# Fitting an antibody to a RelE/ParE family toxin

How can an antibody grip a surface where greasy side chains lie among acids and bases? Covering nonpolar patches releases water, but covering a charge is costly unless it finds a partner. That is the problem on this type II toxin-antitoxin system RelE/ParE family toxin from Sphaerotilaceae, whose site spans strands, loops and a helical edge.

Target sequence, possibly one domain of the protein: MKLSSLQIEPEPLTALTVEAGKLLAAGKFSDLAERLGYAVALGRNPATAIQEDLRSSLAELGDTQLDYGAEPATRVKYFKPNDNNLYAVVECVLATTGGHGVLIELVVFGGGNEFHATLEQVSAAA

Starting antibody Fv: VH: QVQLQQSGAELVKPGASVKLSCKASGYNFLRQRMQWVKQRPGQGLEWIGEIMPRYGFANYNQKFKGKATLTVDTSSSTAYMQLSSLTSEDSAVYYCANGRGVRNYWGQGTTLTVSS VL: DVVMTQTPLSLPVSLGDQASISCRSSQSDVSNRDYTFFHWYLQKPGQSPKLLIYKVSNRASGVPDRFSGSGSGTDFTLKISRVEAEDLGVYFCSQDGMFSYTFGGGTKLEIK

All structures here, and all gains or losses in binding, are computed rather than measured. H: and L: mark the antibody's heavy and light chains, each numbered sequentially rather than by an antibody scheme; unprefixed residues belong to the target. Each design is built on and compared with the working design, the best so far, and its mutations are dropped unless stated otherwise.

## 1. H:R54Q and H:V102G

Problem: H:R54 in CDR-H2 rests on A39 and forms a salt bridge with E120, while H:V102 in CDR-H3 touches A126. Do H:R54Q and H:V102G together leave predicted binding better or worse?

Solution: Far worse, with no reliable pose. Glutamine lacks the charge to pair with E120, and glycine removes a nonpolar contact. Either loss, or both, could be responsible.

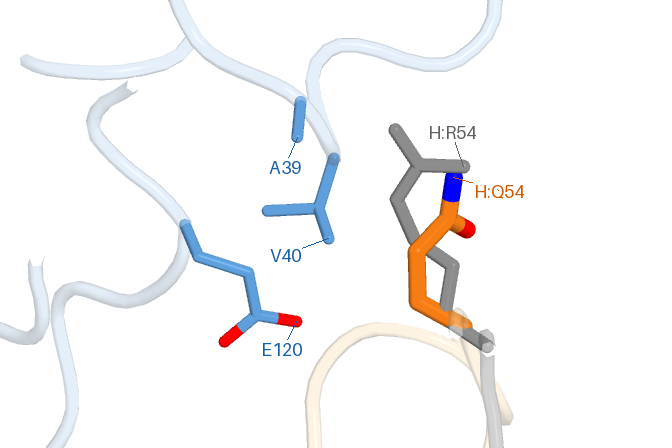
H:R54Q near A39, V40 and E120, with the old side chain gray, the new one orange and target residues blue. Here and below, any dashes link polar atoms that lie close in one sampled model; some don't hold up in repeat predictions, and the text doesn't count them.

## 2. H:R100D

Problem: H:R100 in CDR-H3 lies against L103 and pairs with E91. Is the H:R100D design predicted to bind worse than the working design?

Solution: Yes, much worse, and it has no dependable placement. Aspartate probably turns attraction to E91 into repulsion.

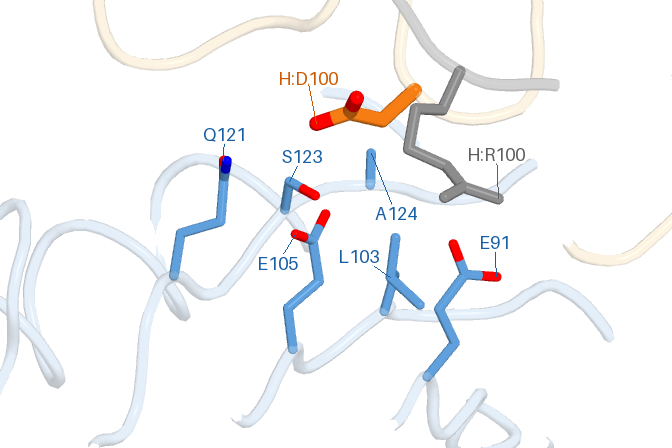
H:R100D laid onto the earlier pose, near E91, L103 and E105.

## 3. L:M98D

Problem: L:M98 in CDR-L3 contacts T74, R75 and E91. Could L:M98D weaken the modelled interaction?

Solution: Unlikely; it should stay similar. Aspartate only grazes R75, and H:R100 leaves L103. Methionine's packing appears dispensable.

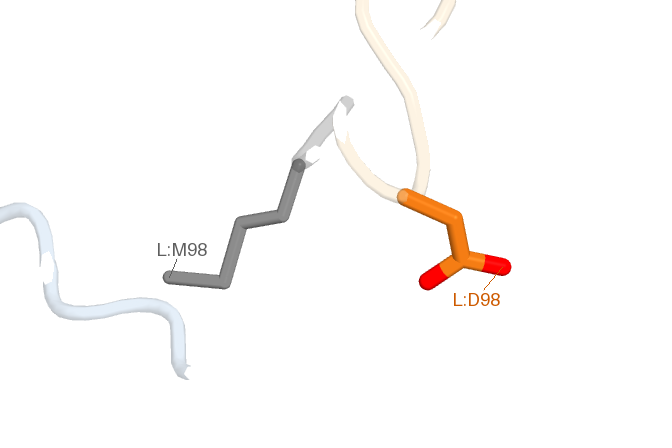
L:M98D, with the old binder laid onto the new pose and no target residue close enough to draw.

## 4. H:R33I

Problem: H:R33 in CDR-H1 forms salt bridges with E91 and E105. What is the predicted verdict on H:R33I: tighter, looser or the same?

Solution: Much looser, with no trustworthy pose. Isoleucine presumably leaves these neighboring acids short of a countercharge.

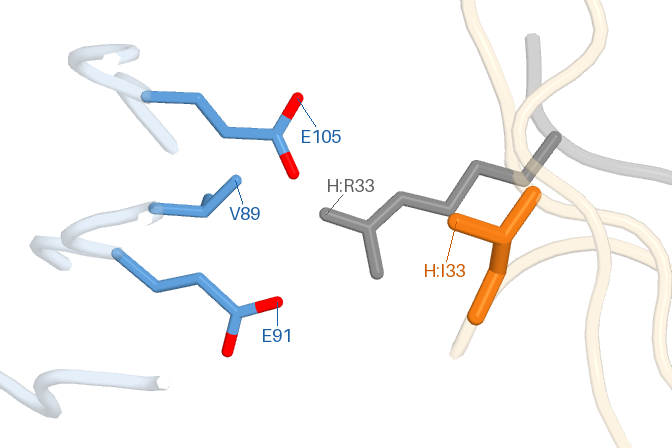
H:R33I beside V89, E91 and E105.

## 5. L:M98G

Problem: L:M98G removes the side chain that lies against T74, R75 and E91. Is it worth pursuing for predicted binding?

Solution: Yes, it is expected to bind better and becomes the working design. Glycine only brushes R75 and E91, and H:R100 leaves L103, but H:V102 and H:R103 now reach E60, the arginine through a salt bridge. Since aspartate also gives up the packing without a gain, glycine's tiny size or flexibility may be what lets the loops settle.

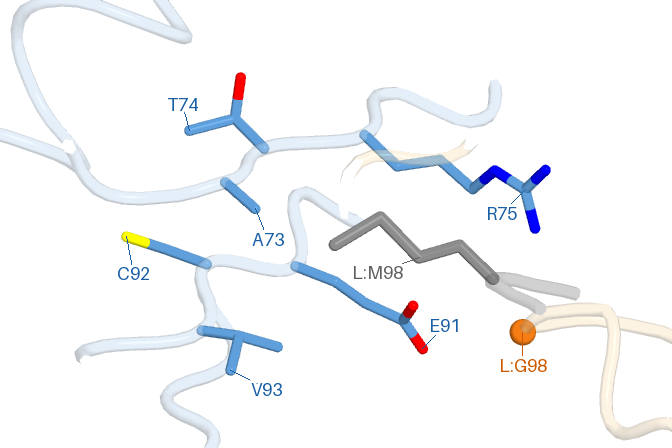
L:M98G near T74, R75, E91 and V93.

## 6. L:F99L

Problem: L:F99 in CDR-L3 covers R75, K77, V89 and E91. Does predicted binding survive L:F99L intact?

Solution: No, it weakens sharply, and no convincing pose emerges. Leucine is nonpolar too, but probably cannot replace a broad, flat ring across these strands.

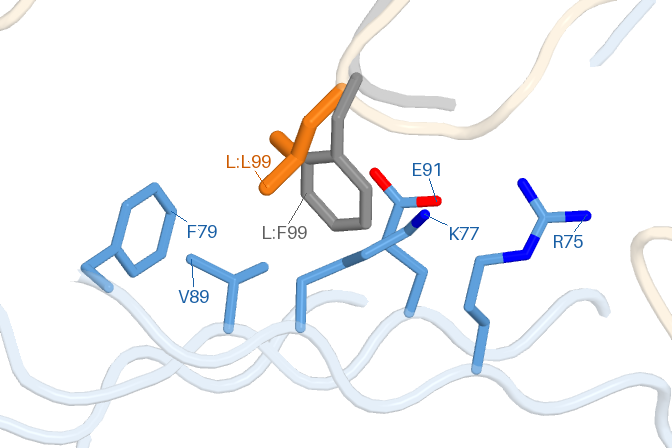
L:F99L among R75, K77, F79, V89 and E91.

## 7. L:F99M

Problem: L:F99M puts a flexible chain in place of the same ring over R75, K77, V89 and E91. Is predicted binding better or worse?

Solution: Far worse. Methionine holds only K77. The salt bridges from H:R54 to E120 and H:R103 to E60 disappear, and H:K65 approaches the like-charged K80. Together with leucine, this suggests that the ring's shape matters beyond its greasiness.

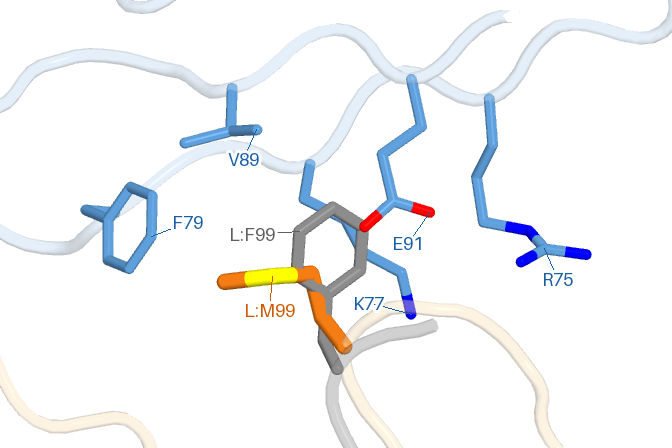
L:F99M among R75, K77, F79, V89 and E91.

## 8. H:Y55I

Problem: H:Y55 in CDR-H2 touches and hydrogen-bonds to E120, while its backbone bonds to N84. Is the H:Y55I design predicted to bind worse?

Solution: No, far better, and it becomes the working design. Isoleucine keeps the backbone bond and nestles against N84, F109 and E120. Nearby, H:M52 gains contact with V89, H:R54 with E120 and H:F57 with N84, though H:R103 loses its E60 bridge. A compact nonpolar side chain seems to seat the whole loop more snugly.

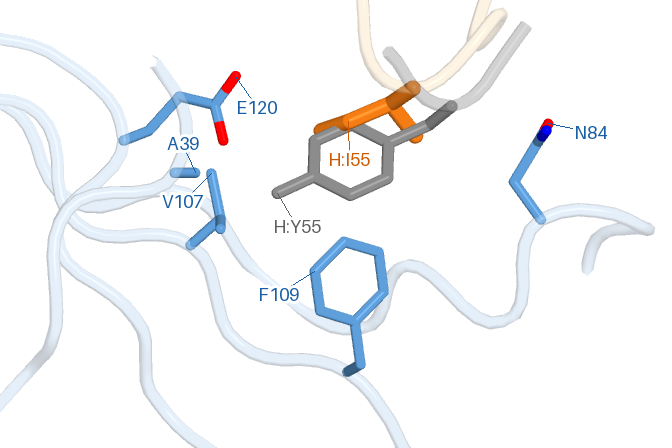
H:Y55I near N84, V107, F109 and E120.

## 9. L:D34G

Problem: L:D34 in CDR-L1 pairs with R75 at the start but has no steady partner in the working design. Could L:D34G weaken the modelled interaction?

Solution: Unlikely; it should stay similar. Glycine finds no partner either, so little seems to be at stake. The bridge from H:R103 to E60 returns without a clear benefit.

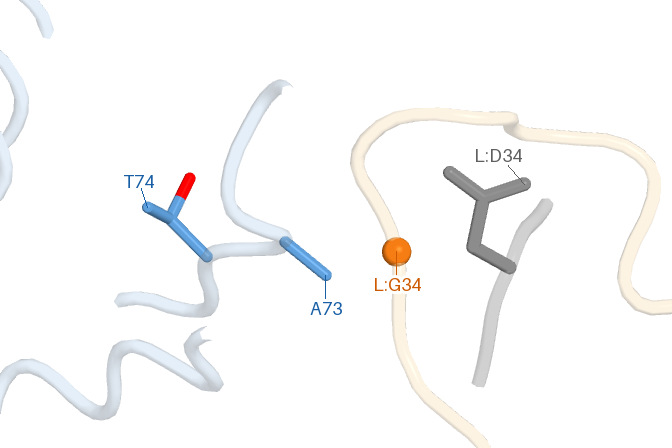
L:D34G near A73 and T74, with the old binder laid onto the new pose.

## 10. L:H39N

Problem: L:H39 in CDR-L1 touches A126, the target's last residue. Is predicted binding with L:H39N tighter, looser or the same?

Solution: About the same. Asparagine makes no lasting contact, while H:R103 again pairs with E60. The touch on the target's tail probably contributes little.

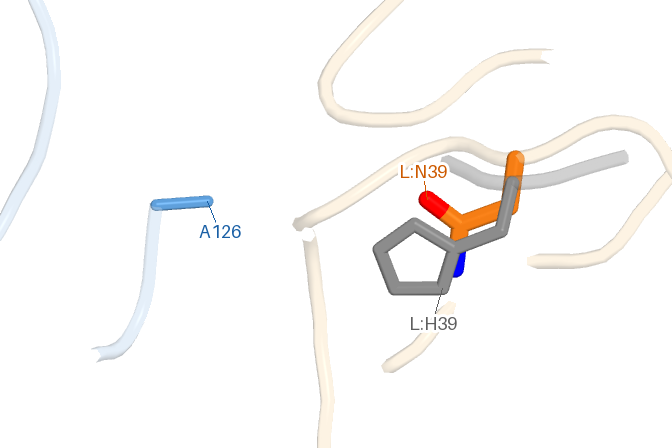
L:H39N near A126.

## 11. L:Y35K and L:G97A

Problem: L:Y35 in CDR-L1 rests on A73 and V93, and the backbone of L:G97 in CDR-L3 hydrogen-bonds to R75. Are L:Y35K and L:G97A together worth pursuing?

Solution: Not for predicted binding, which is about unchanged. Lysine keeps A73, loses V93 and adds a backbone bond to R75; alanine retains its own. H:R31 gains a hydrogen bond to S57, while L:F37 and L:H39 leave A126. These changes may cancel, but the mutations cannot be judged separately.

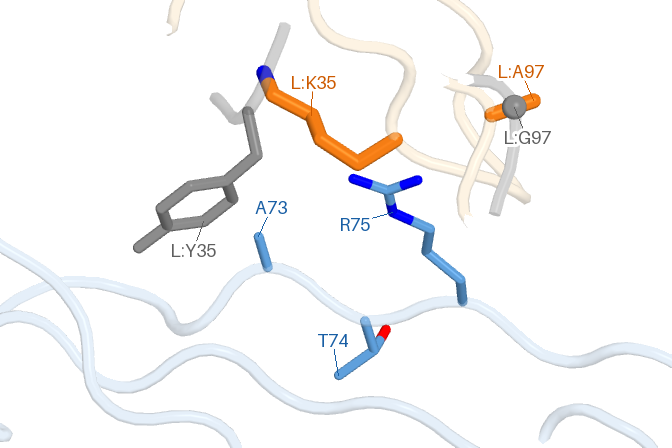
L:Y35K and L:G97A near A73, T74 and R75, with the old binder laid onto the new pose.

## 12. H:R100K

Problem: H:R100 forms a salt bridge with E91. Does predicted binding survive H:R100K intact?

Solution: Yes, at about the same level. Lysine keeps the bridge and adds a backbone-to-backbone bond with A126, while L:D29 pairs with R75. Set beside aspartate, this suggests that positive charge matters more than which base supplies it.

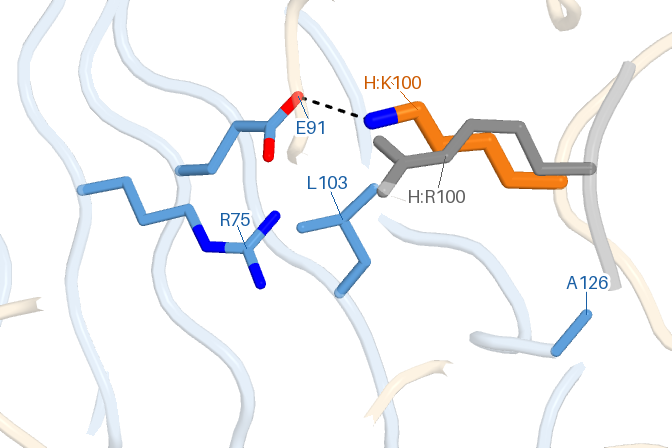
H:R100K near R75, E91, L103 and A126.

## 13. L:F37L

Problem: L:F37 in CDR-L1 contacts R75, V93 and A126. Does L:F37L leave predicted binding better or worse?

Solution: Neither; it looks about equal. Leucine merely skims A126, L:H39 loses that contact, and H:R103 regains its E60 bridge. Unlike L:F99, this ring appears replaceable, though the contacts alone do not explain why.

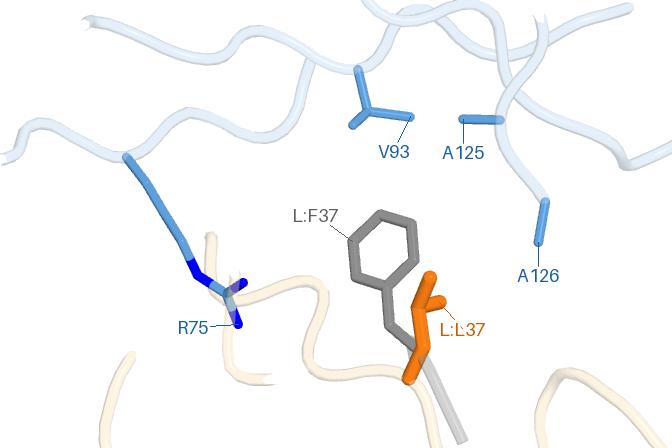
L:F37L near R75, V93, A125 and A126.

## 14. H:F57Q

Problem: H:F57 in CDR-H2 lies against F79, N82, N84 and L86. Is the H:F57Q design predicted to bind worse?

Solution: No, the two are comparable. Glutamine still meets F79, N82 and L86 and hydrogen-bonds to N84. H:I55 loses its backbone bond to N84 but gains L86, and H:K65 nears K80. This partly polar patch apparently accepts an amide as readily as a ring.

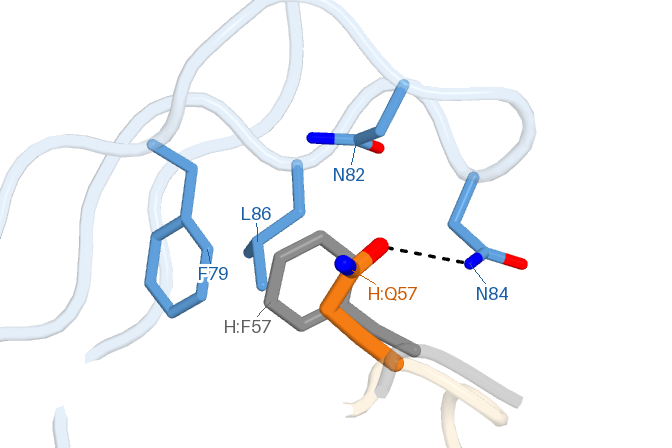
H:F57Q among F79, N82, N84 and L86.

## 15. L:D34W and L:Y35F

Problem: L:D34 has no steady partner, and L:Y35 rests on A73 and V93. Could L:D34W with L:Y35F weaken the modelled interaction?

Solution: Unlikely; the pair should strengthen it, and this becomes the working design. Tryptophan spreads over A73, V93, A95, H100 and G101, while phenylalanine meets A73, T74, R75, E91 and V93. L:F99 gains F79 and H:R103 pairs with E60, but H:R33 loses its E91 bridge, H:M52 leaves V89 and L:F37 leaves V93. Fuller cover of a largely nonpolar patch plausibly explains the gain, though neither mutation can take sole credit.

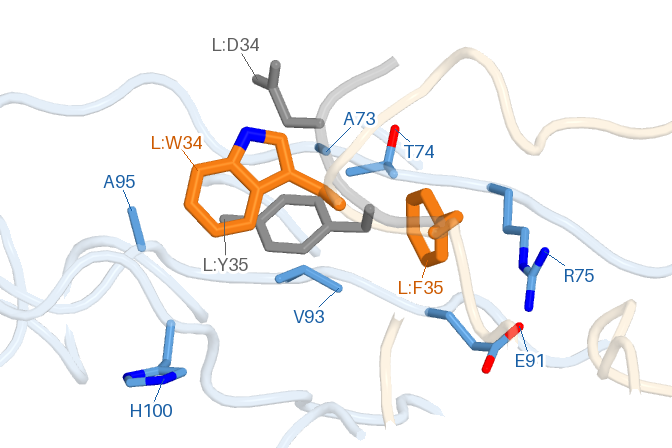
L:D34W and L:Y35F near A73, R75, V93, A95 and H100, with the old binder laid onto the new pose.

## 16. L:G97L

Problem: The backbone of L:G97 hydrogen-bonds to R75. What is the predicted verdict on L:G97L: tighter, looser or the same?

Solution: About the same. Leucine loses the bond and makes only glancing contact with R75, suggesting that neither this bond nor a small side chain is essential.

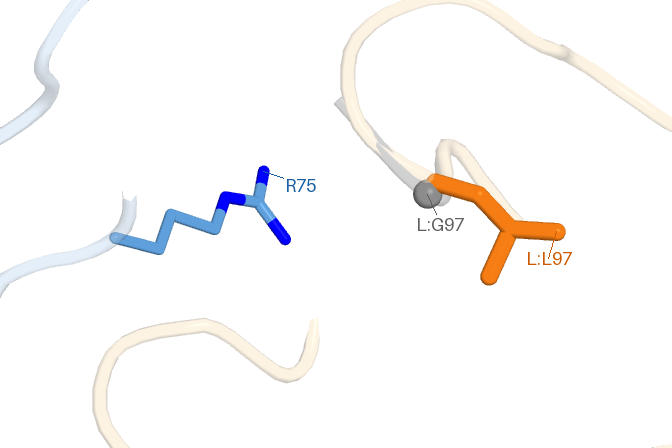
L:G97L beside R75.

## 17. L:W34M

Problem: L:W34 covers A73, V93, A95, H100 and G101. Is L:W34M worth pursuing?

Solution: Not for predicted binding, which barely moves. Methionine keeps A73, V93 and A95 but gives up H100 and G101. Tryptophan's extra reach therefore seems optional.

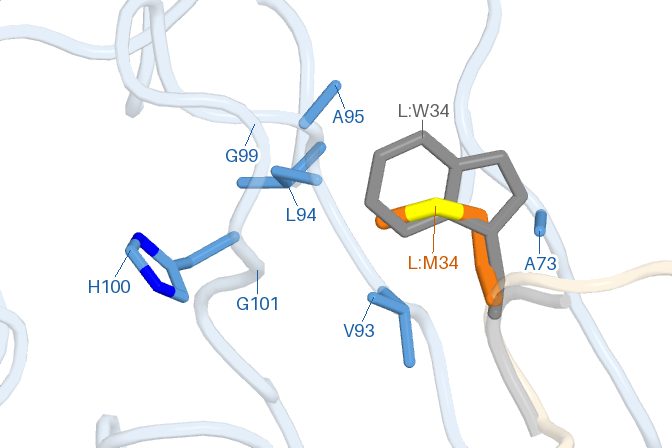
L:W34M near A73, V93, A95, H100 and G101.

## What this target wants

The best overall is design 15, carrying H:Y55I, L:D34W, L:Y35F and L:M98G. It is predicted to bind far better than the start, with a confidently modelled interface.

Final sequences: VH: QVQLQQSGAELVKPGASVKLSCKASGYNFLRQRMQWVKQRPGQGLEWIGEIMPRIGFANYNQKFKGKATLTVDTSSSTAYMQLSSLTSEDSAVYYCANGRGVRNYWGQGTTLTVSS VL: DVVMTQTPLSLPVSLGDQASISCRSSQSDVSNRWFTFFHWYLQKPGQSPKLLIYKVSNRASGVPDRFSGSGSGTDFTLKISRVEAEDLGVYFCSQDGGFSYTFGGGTKLEIK

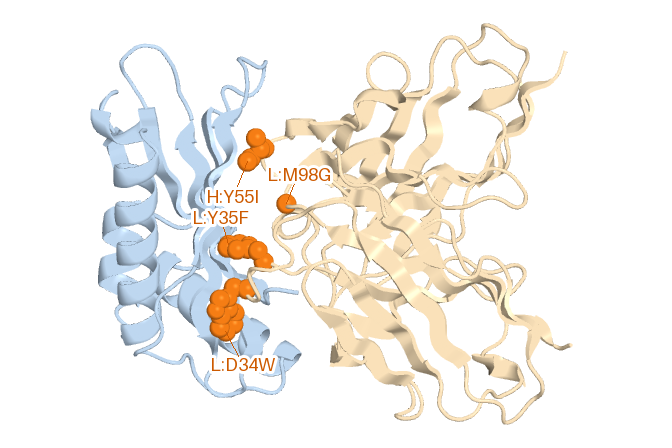
The final complex, with the target pale blue, the binder pale orange and the side chains that differ from the start as orange spheres.

The predictions favor positive charge facing the target's acids: arginine at H:33 for E105, and arginine or lysine at H:100 for E91. H:R54 also pairs with E120, though it is never mutated alone, and H:R31 pairs with D53 but is untested.

For packing, they favor phenylalanine at L:99 over K77, F79 and V89, compact isoleucine at H:55 against N84 and F109, and glycine at L:98. The patch around A73, V93 and A95 suits tryptophan or methionine at L:34 alongside phenylalanine at L:35. The substitutions tried at H:57, L:37, L:39 and L:97 make little predicted difference.

The models argue against an acid at H:100, a nonpolar replacement for H:R33, leucine or methionine at L:99, and combining H:R54Q with H:V102G.